The starting design is a 113-residue nanobody set against a TlpA family protein disulfide reductase from a Chitinophagaceae bacterium. The structures and outcomes here all come from computation, not from measured binding.

Target: MGNPVSLADFKGKYVLLDFWASWCVPCRAENPNIVKAFRTYKDKGFTVLGVALERPDDKQLWMDAIHKDQLTWTQVSDFKFWNNDVAKLYGIAAVPQNFLIDPNGKIIEKNIKGEELEKMLTELFVN

Starting nanobody: DVQLVESGGGLVQPGGSLRLSCAASESLSKYIFMAWYRQGPGEQRELVAVIILVGAAAYADSVKGRFTISRDNAKNMVYLLMSNLRPEDTAVYYCNRVGGSPWGQGTQVTVSS

Predicted complex (target, then binder):
């Protein structure tokens, strides 16, 4: 809700919809892999959308984690923790979880991490 | 402030269908998440469908398989196609961006035999 976001920033791109949280140790451990992927492919039609399951009082912790982990892509949170409206409808019962969305808006992969993420993106962007 | 005008509600028989429309006063292309909510008599407003970008939608269990959300960013419209309607779907339906305010007037859907 903070900074303006435009659908044009996502149009025609593969989008990793990444459910995470500043308090989530495995999420923090995966973040460097996502950063590497973003930096490698952001100019080739890849981006990330972070949805953070933060507690109402955790805004500063969330911002600190974004800065420390170098998460320079679009980040949103409603600060409703596990009552996050988006997370509930996407069936998120644990973090991290993610969905890879193709340029037509279709979910084509779920919960890809680490080496699997690198392999998938190589196949999509490097013949 | 975005203005939201919901329409398309009405009285239908169980098993019927309706298509709700939501017209926005400004470009929807700046809202990653658009959603439909509903509020039954004496109940809290609940999220029933959300759509990200142009296709990755998700639904509450109570409507999954029966409702379809879509958006047309060129026309600044969000839609909810409702099929196989049940009496428990009776509510005022609202669209909004997720986490957004203010709310529109909503559109009443009444499902009764």
């Amino acid at each position: 809700m903070g900074n303006p976001v435009s659908l044009a920033d996502f149009k025609g791109k593969y989008v990793l919809l990444d459910f995470w949280a500043s308090w989530c140790v495995p999420c923090r451990a995966e973040n460097p892999n996502i950063v590497k992927a973003f930096r490698t492919y952001k100019d080739k039609g890849f981006t990330v959308l972070g949805v953070a399951l933060e507690r109402p009082d955790d805004k500063q912790l969330w911002m600190d984690a974004i800065h420390k982990d170098q998460l320079t892509w679009t980040q949103v949170s409603d600060f409703k923790f596990w009552n996050n409206d988006v997370a509930k409808l996407y069936g998120i019962a644990a973090v991290p979880q993610n969905f890879l969305i193709d340029p037509n808006g279709k979910i084509i992969e779920k919960n890809i991490k680490g080496e699997e993420l690198e392999k998938m993106l190589t196949e999509l962007f490097v013949n | 402030d975005v203005q939201l005008v919901e329409s398309g509600g009405g009285l239908v028989q169980p098993g019927g269908s309706l298509r709700l429309s939501c017209a926005a006063s400004e470009s929807l292309s700046k809202y990653i998440f658009m959603a439909w909510y509903r509020q039954g008599p004496g109940e809290q407003r609940e999220l029933v469908a959300v759509i990200i970008l142009v296709g990755a939608a998700a639904y509450a269990d109570s409507v999954k398989g029966r409702f379809t959300i879509s958006r047309d960013n060129a026309k600044n419209m969000v839609y909810l196609l409702m099929s196989n309607l049940r009496p428990e779907d009776t509510a005022v339906y609202y669209c909004n961006r997720v986490g957004g305010s203010p709310w529109g007037q909503g559109t009443q859907v009444t499902v009764s035999s």

Numbering runs sequentially along each chain, without an antibody scheme. The nanobody sits on a largely hydrophobic surface. In CDR1, Ile32 and Phe33 meet a patch around target Leu49. CDR2 stretches from target Leu7 to Tyr90 and Gly105, while framework Leu47 and CDR3 Val98 rest against the helix carrying target Val86 and Leu89. Each trial alters the working design, the best nanobody so far.

## Trial 1: Leu28Gly

Problem: Leu28 in CDR1 has no stable contact with the target. Does Leu28Gly gain or lose predicted affinity?

Solution: Neither. Glycine makes no lasting contact either, so this side chain appears dispensable.

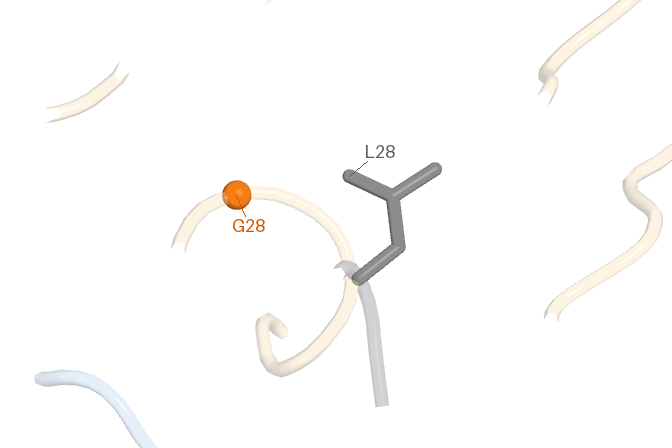
Leu28Gly, with the old side chain gray and the new residue orange; target residues, blue in these close-ups, are too distant to appear. In every panel, a dashed line is a polar contact in that particular model; some don't hold up in repeat predictions, and the text doesn't count them.

## Trial 2: Lys30Gln/Ala57Met

Problem: Lys30 in CDR1 grazes target Val5 and Ser6, and Ala57 in CDR2 grazes target Tyr90. What does Lys30Gln/Ala57Met do to predicted affinity?

Solution: Nothing meaningful. Both new residues remain peripheral, although the binder's Phe33 picks up target Val76.

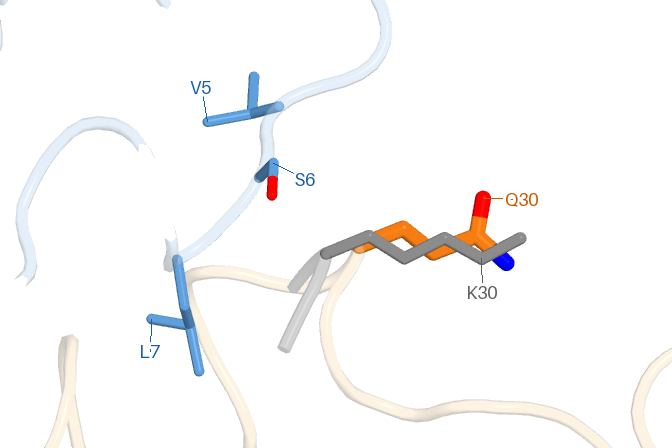
Lys30Gln beside target Val5, Ser6 and Leu7.

## Trial 3: Val98Tyr

Problem: Val98 in CDR3 lies against target Val86. Is Val98Tyr tolerated without loss of predicted affinity?

Solution: Yes, with little change. Tyrosine keeps that contact, reaches target Val76 and Asp78, and hydrogen bonds to Asp78 and Asn84. Those bonds may only repay the cost of displacing water.

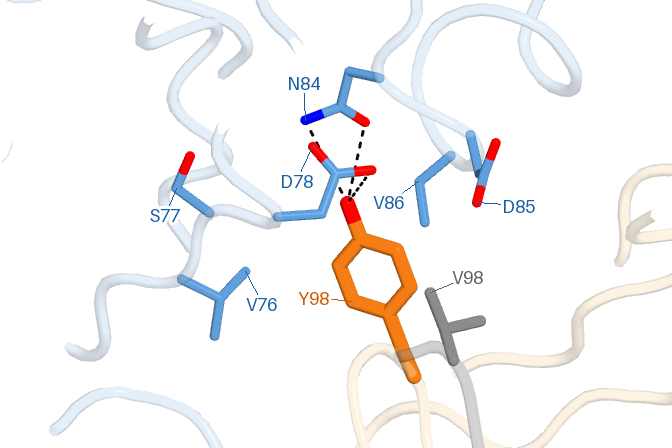
Val98Tyr with target Val76, Asp78, Asn84 and Val86.

## Trial 4: Phe33His

Problem: Phe33 nestles among target Leu49, Val51 and Val86. Does Phe33His strengthen or weaken predicted binding?

Solution: It weakens it sharply, and no reliable pose emerges. Histidine's polar ring is probably a poor match for these aliphatic side chains.

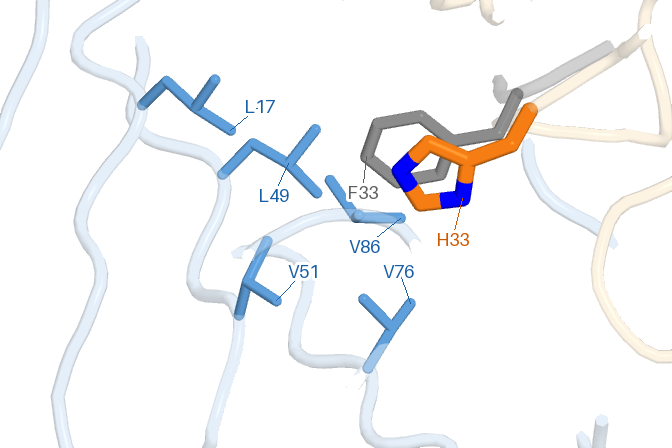
Phe33His with target Leu49, Val51 and Val86.

## Trial 5: Ile32Gln/Ala56His

Problem: Ile32 touches target Val5, Phe10 and Leu49. Ala56 in CDR2 touches target Ile101 and hydrogen bonds through its backbone to Tyr90 and Gly105. What does Ile32Gln/Ala56His do to predicted affinity?

Solution: It raises it greatly, and this becomes the working design. The pose shifts, placing Gln32 against target Leu49 and Thr74. His56 fits among target Tyr90, Ile101, Gly105 and Ile107, hydrogen bonding to Tyr90 and the Gly105 backbone. Phe33 also gains target Leu17 and Val76. Better packing may explain the gain, but this trial cannot divide the credit between the substitutions.

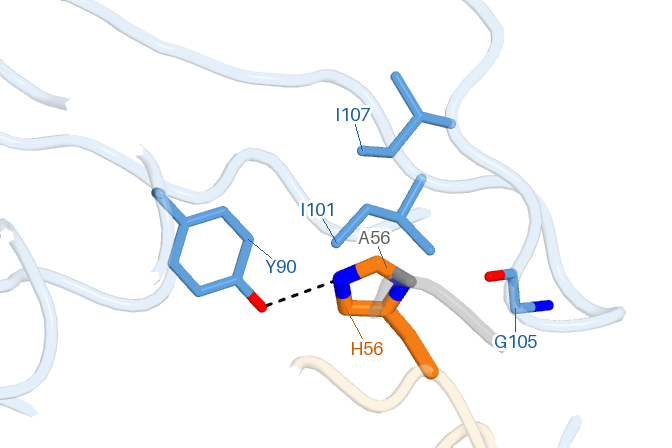
Ala56His with target Tyr90, Ile101, Gly105 and Ile107.

## Trial 6: Phe33Arg

Problem: Phe33 now contacts target Leu17, Leu49, Val51, Val76 and Val86. Is Phe33Arg tolerated?

Solution: No, predicted affinity falls steeply and the binder cannot be placed with confidence. Burying a charge in this oily patch is likely costly.

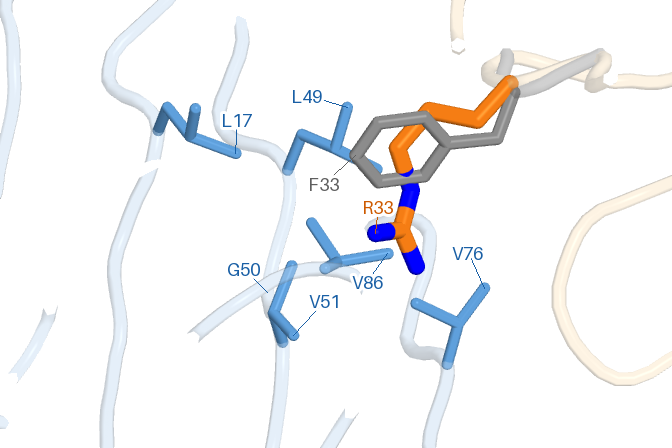
Phe33Arg, overlaid on the earlier pose, with target Leu17, Leu49, Val51 and Val86.

## Trial 7: His56Tyr

Problem: His56 hydrogen bonds to target Tyr90 and Gly105 and leans on Ile101 and Ile107. Does His56Tyr gain or lose predicted affinity?

Solution: It loses a great deal, leaving no dependable pose. The longer tyrosine probably cannot reproduce histidine's fit and bonding geometry.

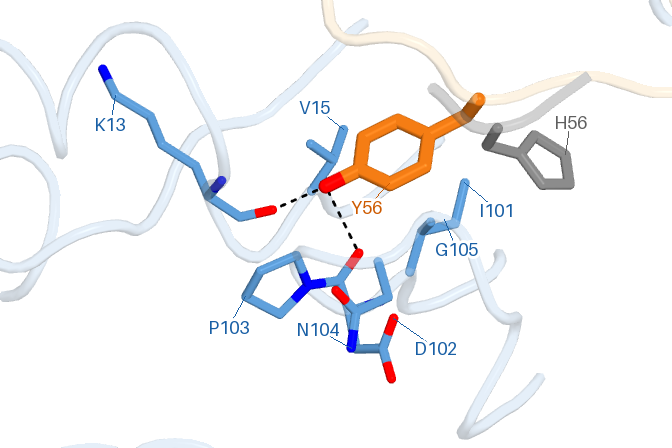
His56Tyr near target Val15, Ile101 and Gly105.

## Trial 8: Leu53Phe

Problem: In the current pose, Leu53 in CDR2 only brushes target Phe10. What does Leu53Phe do to predicted affinity?

Solution: It holds steady. The ring merely skims target Lys11, apparently finding nothing to fill, and Gln32 loses its packing against target Thr74.

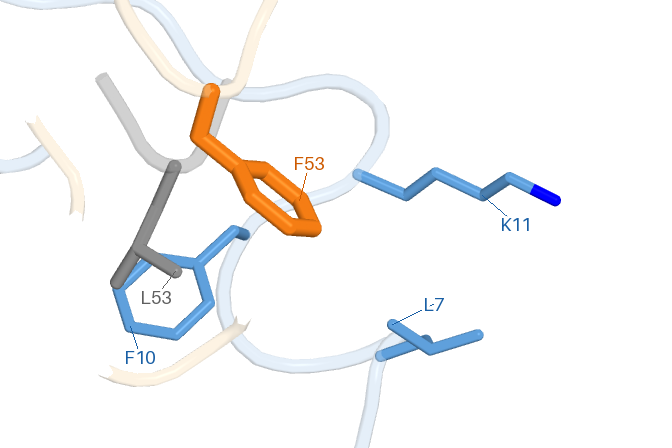
Leu53Phe near target Leu7, Phe10 and Lys11.

## Trial 9: Val98Leu

Problem: Val98 now rests on target Val76 and Val86. Is Val98Leu tolerated?

Solution: Yes, with predicted affinity about level. Leucine meets the same valines, suggesting room for different sizes here.

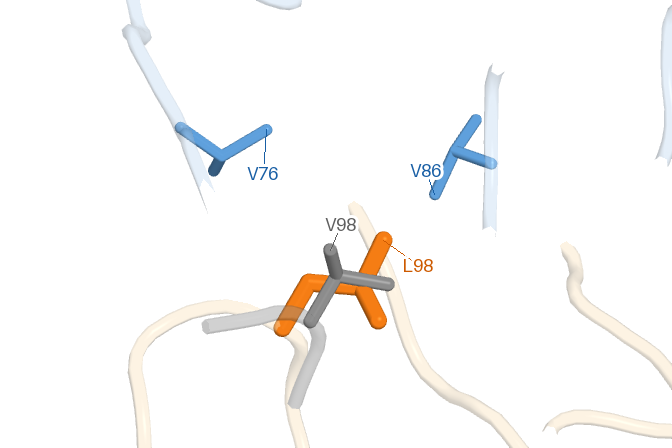
Val98Leu with target Val76 and Val86.

## Trial 10: Gly55Thr

Problem: Gly55 in CDR2 makes only glancing contact with target Gly105. Does Gly55Thr strengthen or weaken predicted binding?

Solution: It strengthens it, and Thr55 joins the working design. The pose shifts, and threonine hydrogen bonds to the backbone of target Pro103 and Gly105 while touching Asn104. Its hydroxyl likely helps secure this loop. Nearby, Ile52 trades target Leu49 for Leu17, and Val54 leaves target Val15.

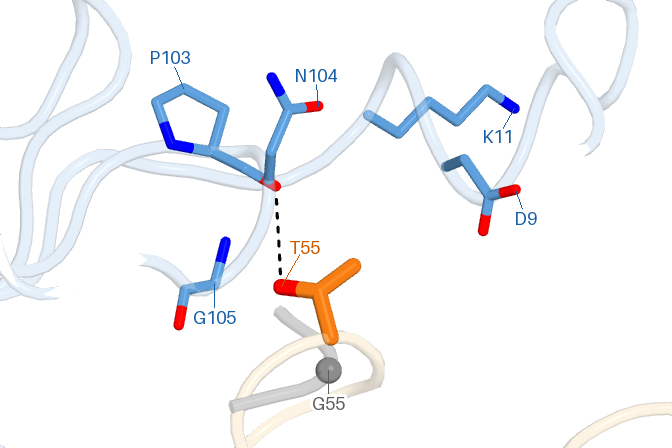
Gly55Thr with target Pro103, Asn104 and Gly105.

## Trial 11: Ser29Asp

Problem: Ser29 in CDR1 no longer has a steady target contact. What does Ser29Asp do to predicted affinity?

Solution: Very little. Aspartate just grazes target Val5, and its charge presumably stays in water.

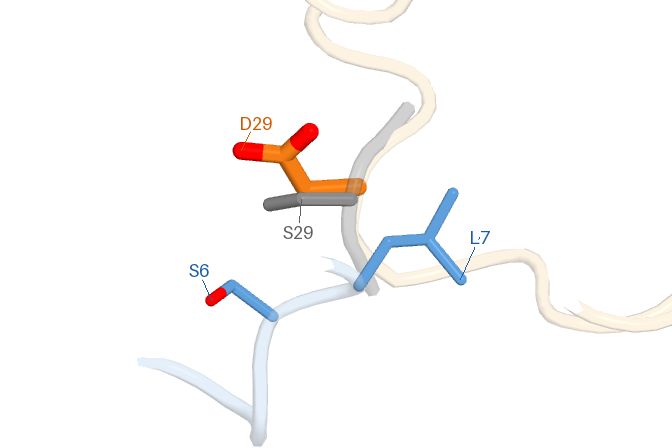
Ser29Asp near target Ser6 and Leu7.

## Trial 12: Val50Leu

Problem: Val50 in CDR2 sits against target Leu89. Is Val50Leu tolerated?

Solution: Yes, and predicted affinity improves, so Leu50 is carried forward. Leucine spans target Leu89 and Tyr90, probably filling space that valine leaves open. Ala58 also gains target Leu89, while Leu47 loses target Val86.

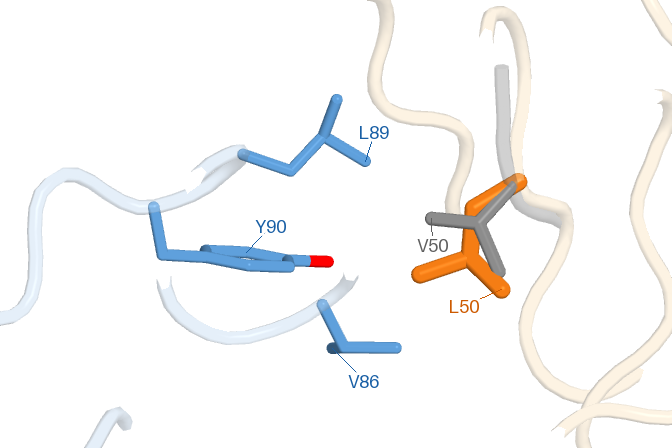
Val50Leu with target Val86, Leu89 and Tyr90.

## Trial 13: Leu50Ser/Leu53Val

Problem: Leu50 covers target Leu89 and Tyr90, while Leu53 brushes target Val15. Does Leu50Ser/Leu53Val gain or lose predicted affinity?

Solution: It loses heavily. Ser50 hardly reaches the helix and Val53 stays peripheral. Gln32 loses a hydrogen bond to target Thr74, and Phe33 slips off target Leu17 and Val51. Lost hydrophobic bulk at position 50 is a plausible cause, though neither substitution is tested alone.

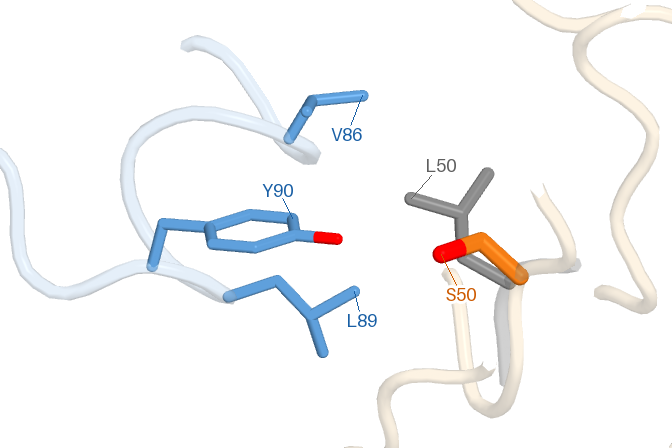
Leu50Ser with target Val86, Leu89 and Tyr90.

## Trial 14: His56Trp

Problem: His56 bridges target Tyr90 and Gly105 with hydrogen bonds. What does His56Trp do to predicted affinity?

Solution: It lowers it drastically. Tryptophan touches target Val15, Ile101 and Gly105 but makes neither bond. The pose shifts, and Thr55 loses target Pro103 and Asn104. As with tyrosine, the ring seems too large.

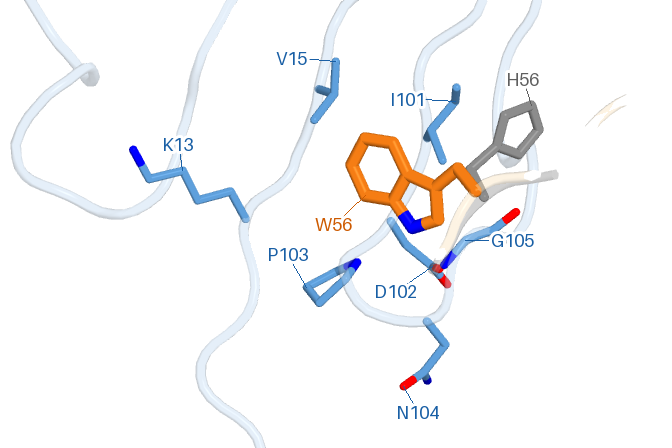
His56Trp with target Val15, Ile101 and Gly105.

## Trial 15: Leu50Phe

Problem: Leu50 packs against target Leu89 and Tyr90. Is Leu50Phe tolerated?

Solution: No, predicted affinity drops sharply. Phenylalanine keeps both contacts and adds target Val86, but Phe33 loses target Val51. The rigid ring may crowd the neighboring packing.

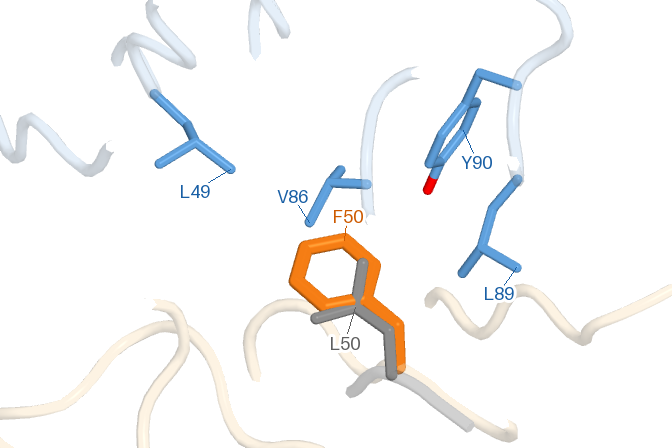
Leu50Phe with target Val86, Leu89 and Tyr90.

## Trial 16: Ile52Asp

Problem: Ile52 in CDR2 lies on target Leu17. Does Ile52Asp strengthen or weaken predicted binding?

Solution: It weakens it severely, with no trustworthy pose. A carboxylate would likely shed water here without finding a polar partner.

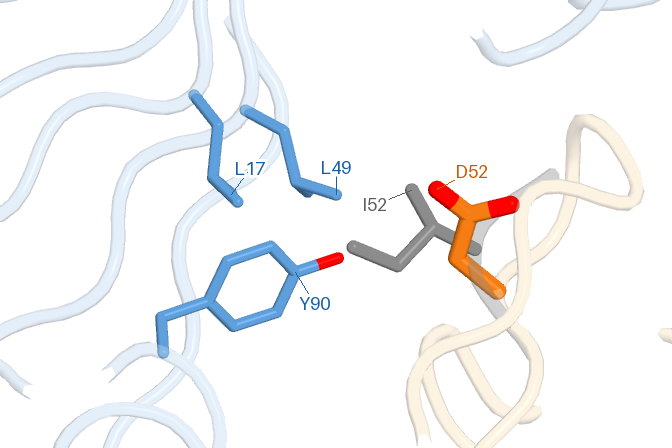
Ile52Asp near target Leu17, Leu49 and Tyr90.

## Trial 17: Ala58Leu

Problem: Ala58 in CDR2 tucks against target Leu89 and Tyr90. What does Ala58Leu do to predicted affinity?

Solution: It lowers it. Leucine touches the same pair, but Leu50 and His56 both stop packing against target Tyr90, suggesting that the extra bulk props the surfaces apart.

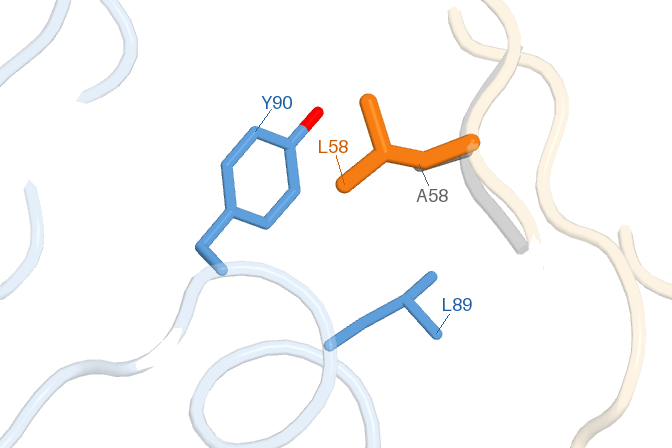
Ala58Leu with target Leu89 and Tyr90.

## Trial 18: Gln32Ile

Problem: Gln32 touches target Leu49 and hydrogen bonds to Thr74. Is the reversion Gln32Ile tolerated?

Solution: No, predicted affinity declines. Isoleucine contacts target Val5, Leu7, Phe10, Leu49 and Thr74, and the binder's Ser29, Leu53 and Arg71 engage target Leu7. Yet the Thr74 hydrogen bond disappears, as does the one from Thr55 to target Pro103. Glutamine thus helps in this setting, perhaps by favoring a better seating.

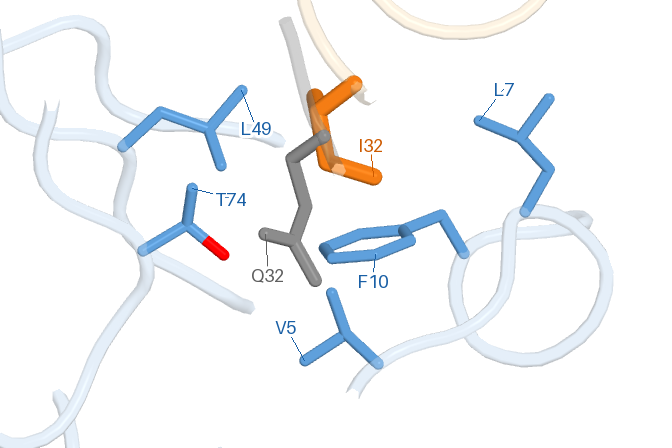
Gln32Ile with target Val5, Leu7, Phe10, Leu49 and Thr74.

## Trial 19: Leu53Met

Problem: Leu53 lightly touches target Val15. Does Leu53Met gain or lose predicted affinity?

Solution: Neither, so Leu53 stays. Methionine reaches target Lys13 and Leu49, and the contacts do not explain why that brings no benefit.

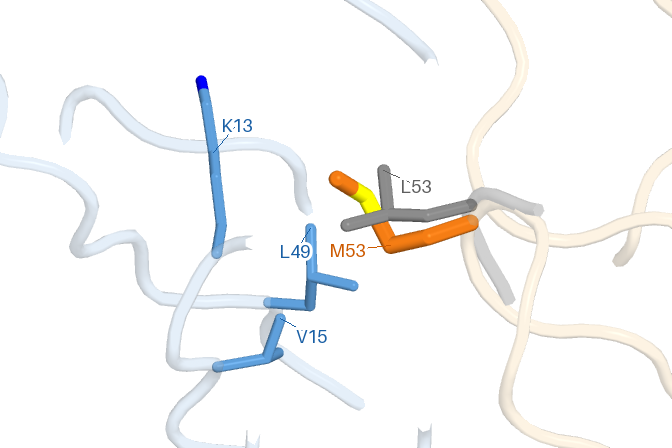
Leu53Met with target Lys13, Val15 and Leu49.

## What this target wants

The best design overall carries Ile32Gln/Val50Leu/Gly55Thr/Ala56His. Its modelled interface is confident, and it is predicted to bind far better than the starting nanobody.

Final nanobody: DVQLVESGGGLVQPGGSLRLSCAASESLSKYQFMAWYRQGPGEQRELVALIILVTHAAYADSVKGRFTISRDNAKNMVYLLMSNLRPEDTAVYYCNRVGGSPWGQGTQVTVSS

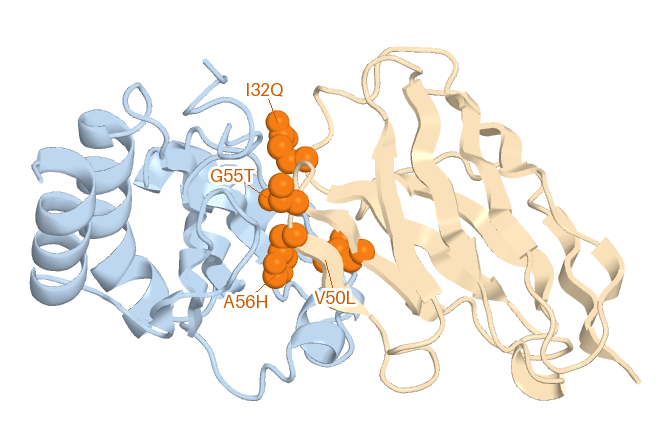
The final complex, with the target pale blue, the binder pale orange and the substituted side chains as orange spheres.

The predictions favor a closely fitted hydrophobic center. Binder Phe33 covers the patch around target Leu49 and Val51, and Ile52 covers target Leu17. Against target Leu89 and Tyr90, position 50 does best with a medium aliphatic side chain, leucine, and position 58 with small alanine.

Around that center, they favor well-placed polar groups: Gln32 for target Thr74, Thr55 for the backbone of target Pro103 and Gly105, and compact His56 between target Tyr90 and Gly105. Binder positions 28, 29, 30, 53, 57 and 98 accept some variation without predicted gain.

The predictions argue against polar or charged residues at binder positions 33 and 52, larger rings at 56, and extra bulk at 58 or beyond leucine at 50. On this surface, additional contacts are no guarantee of a better design, especially when they disturb the fit of neighboring residues.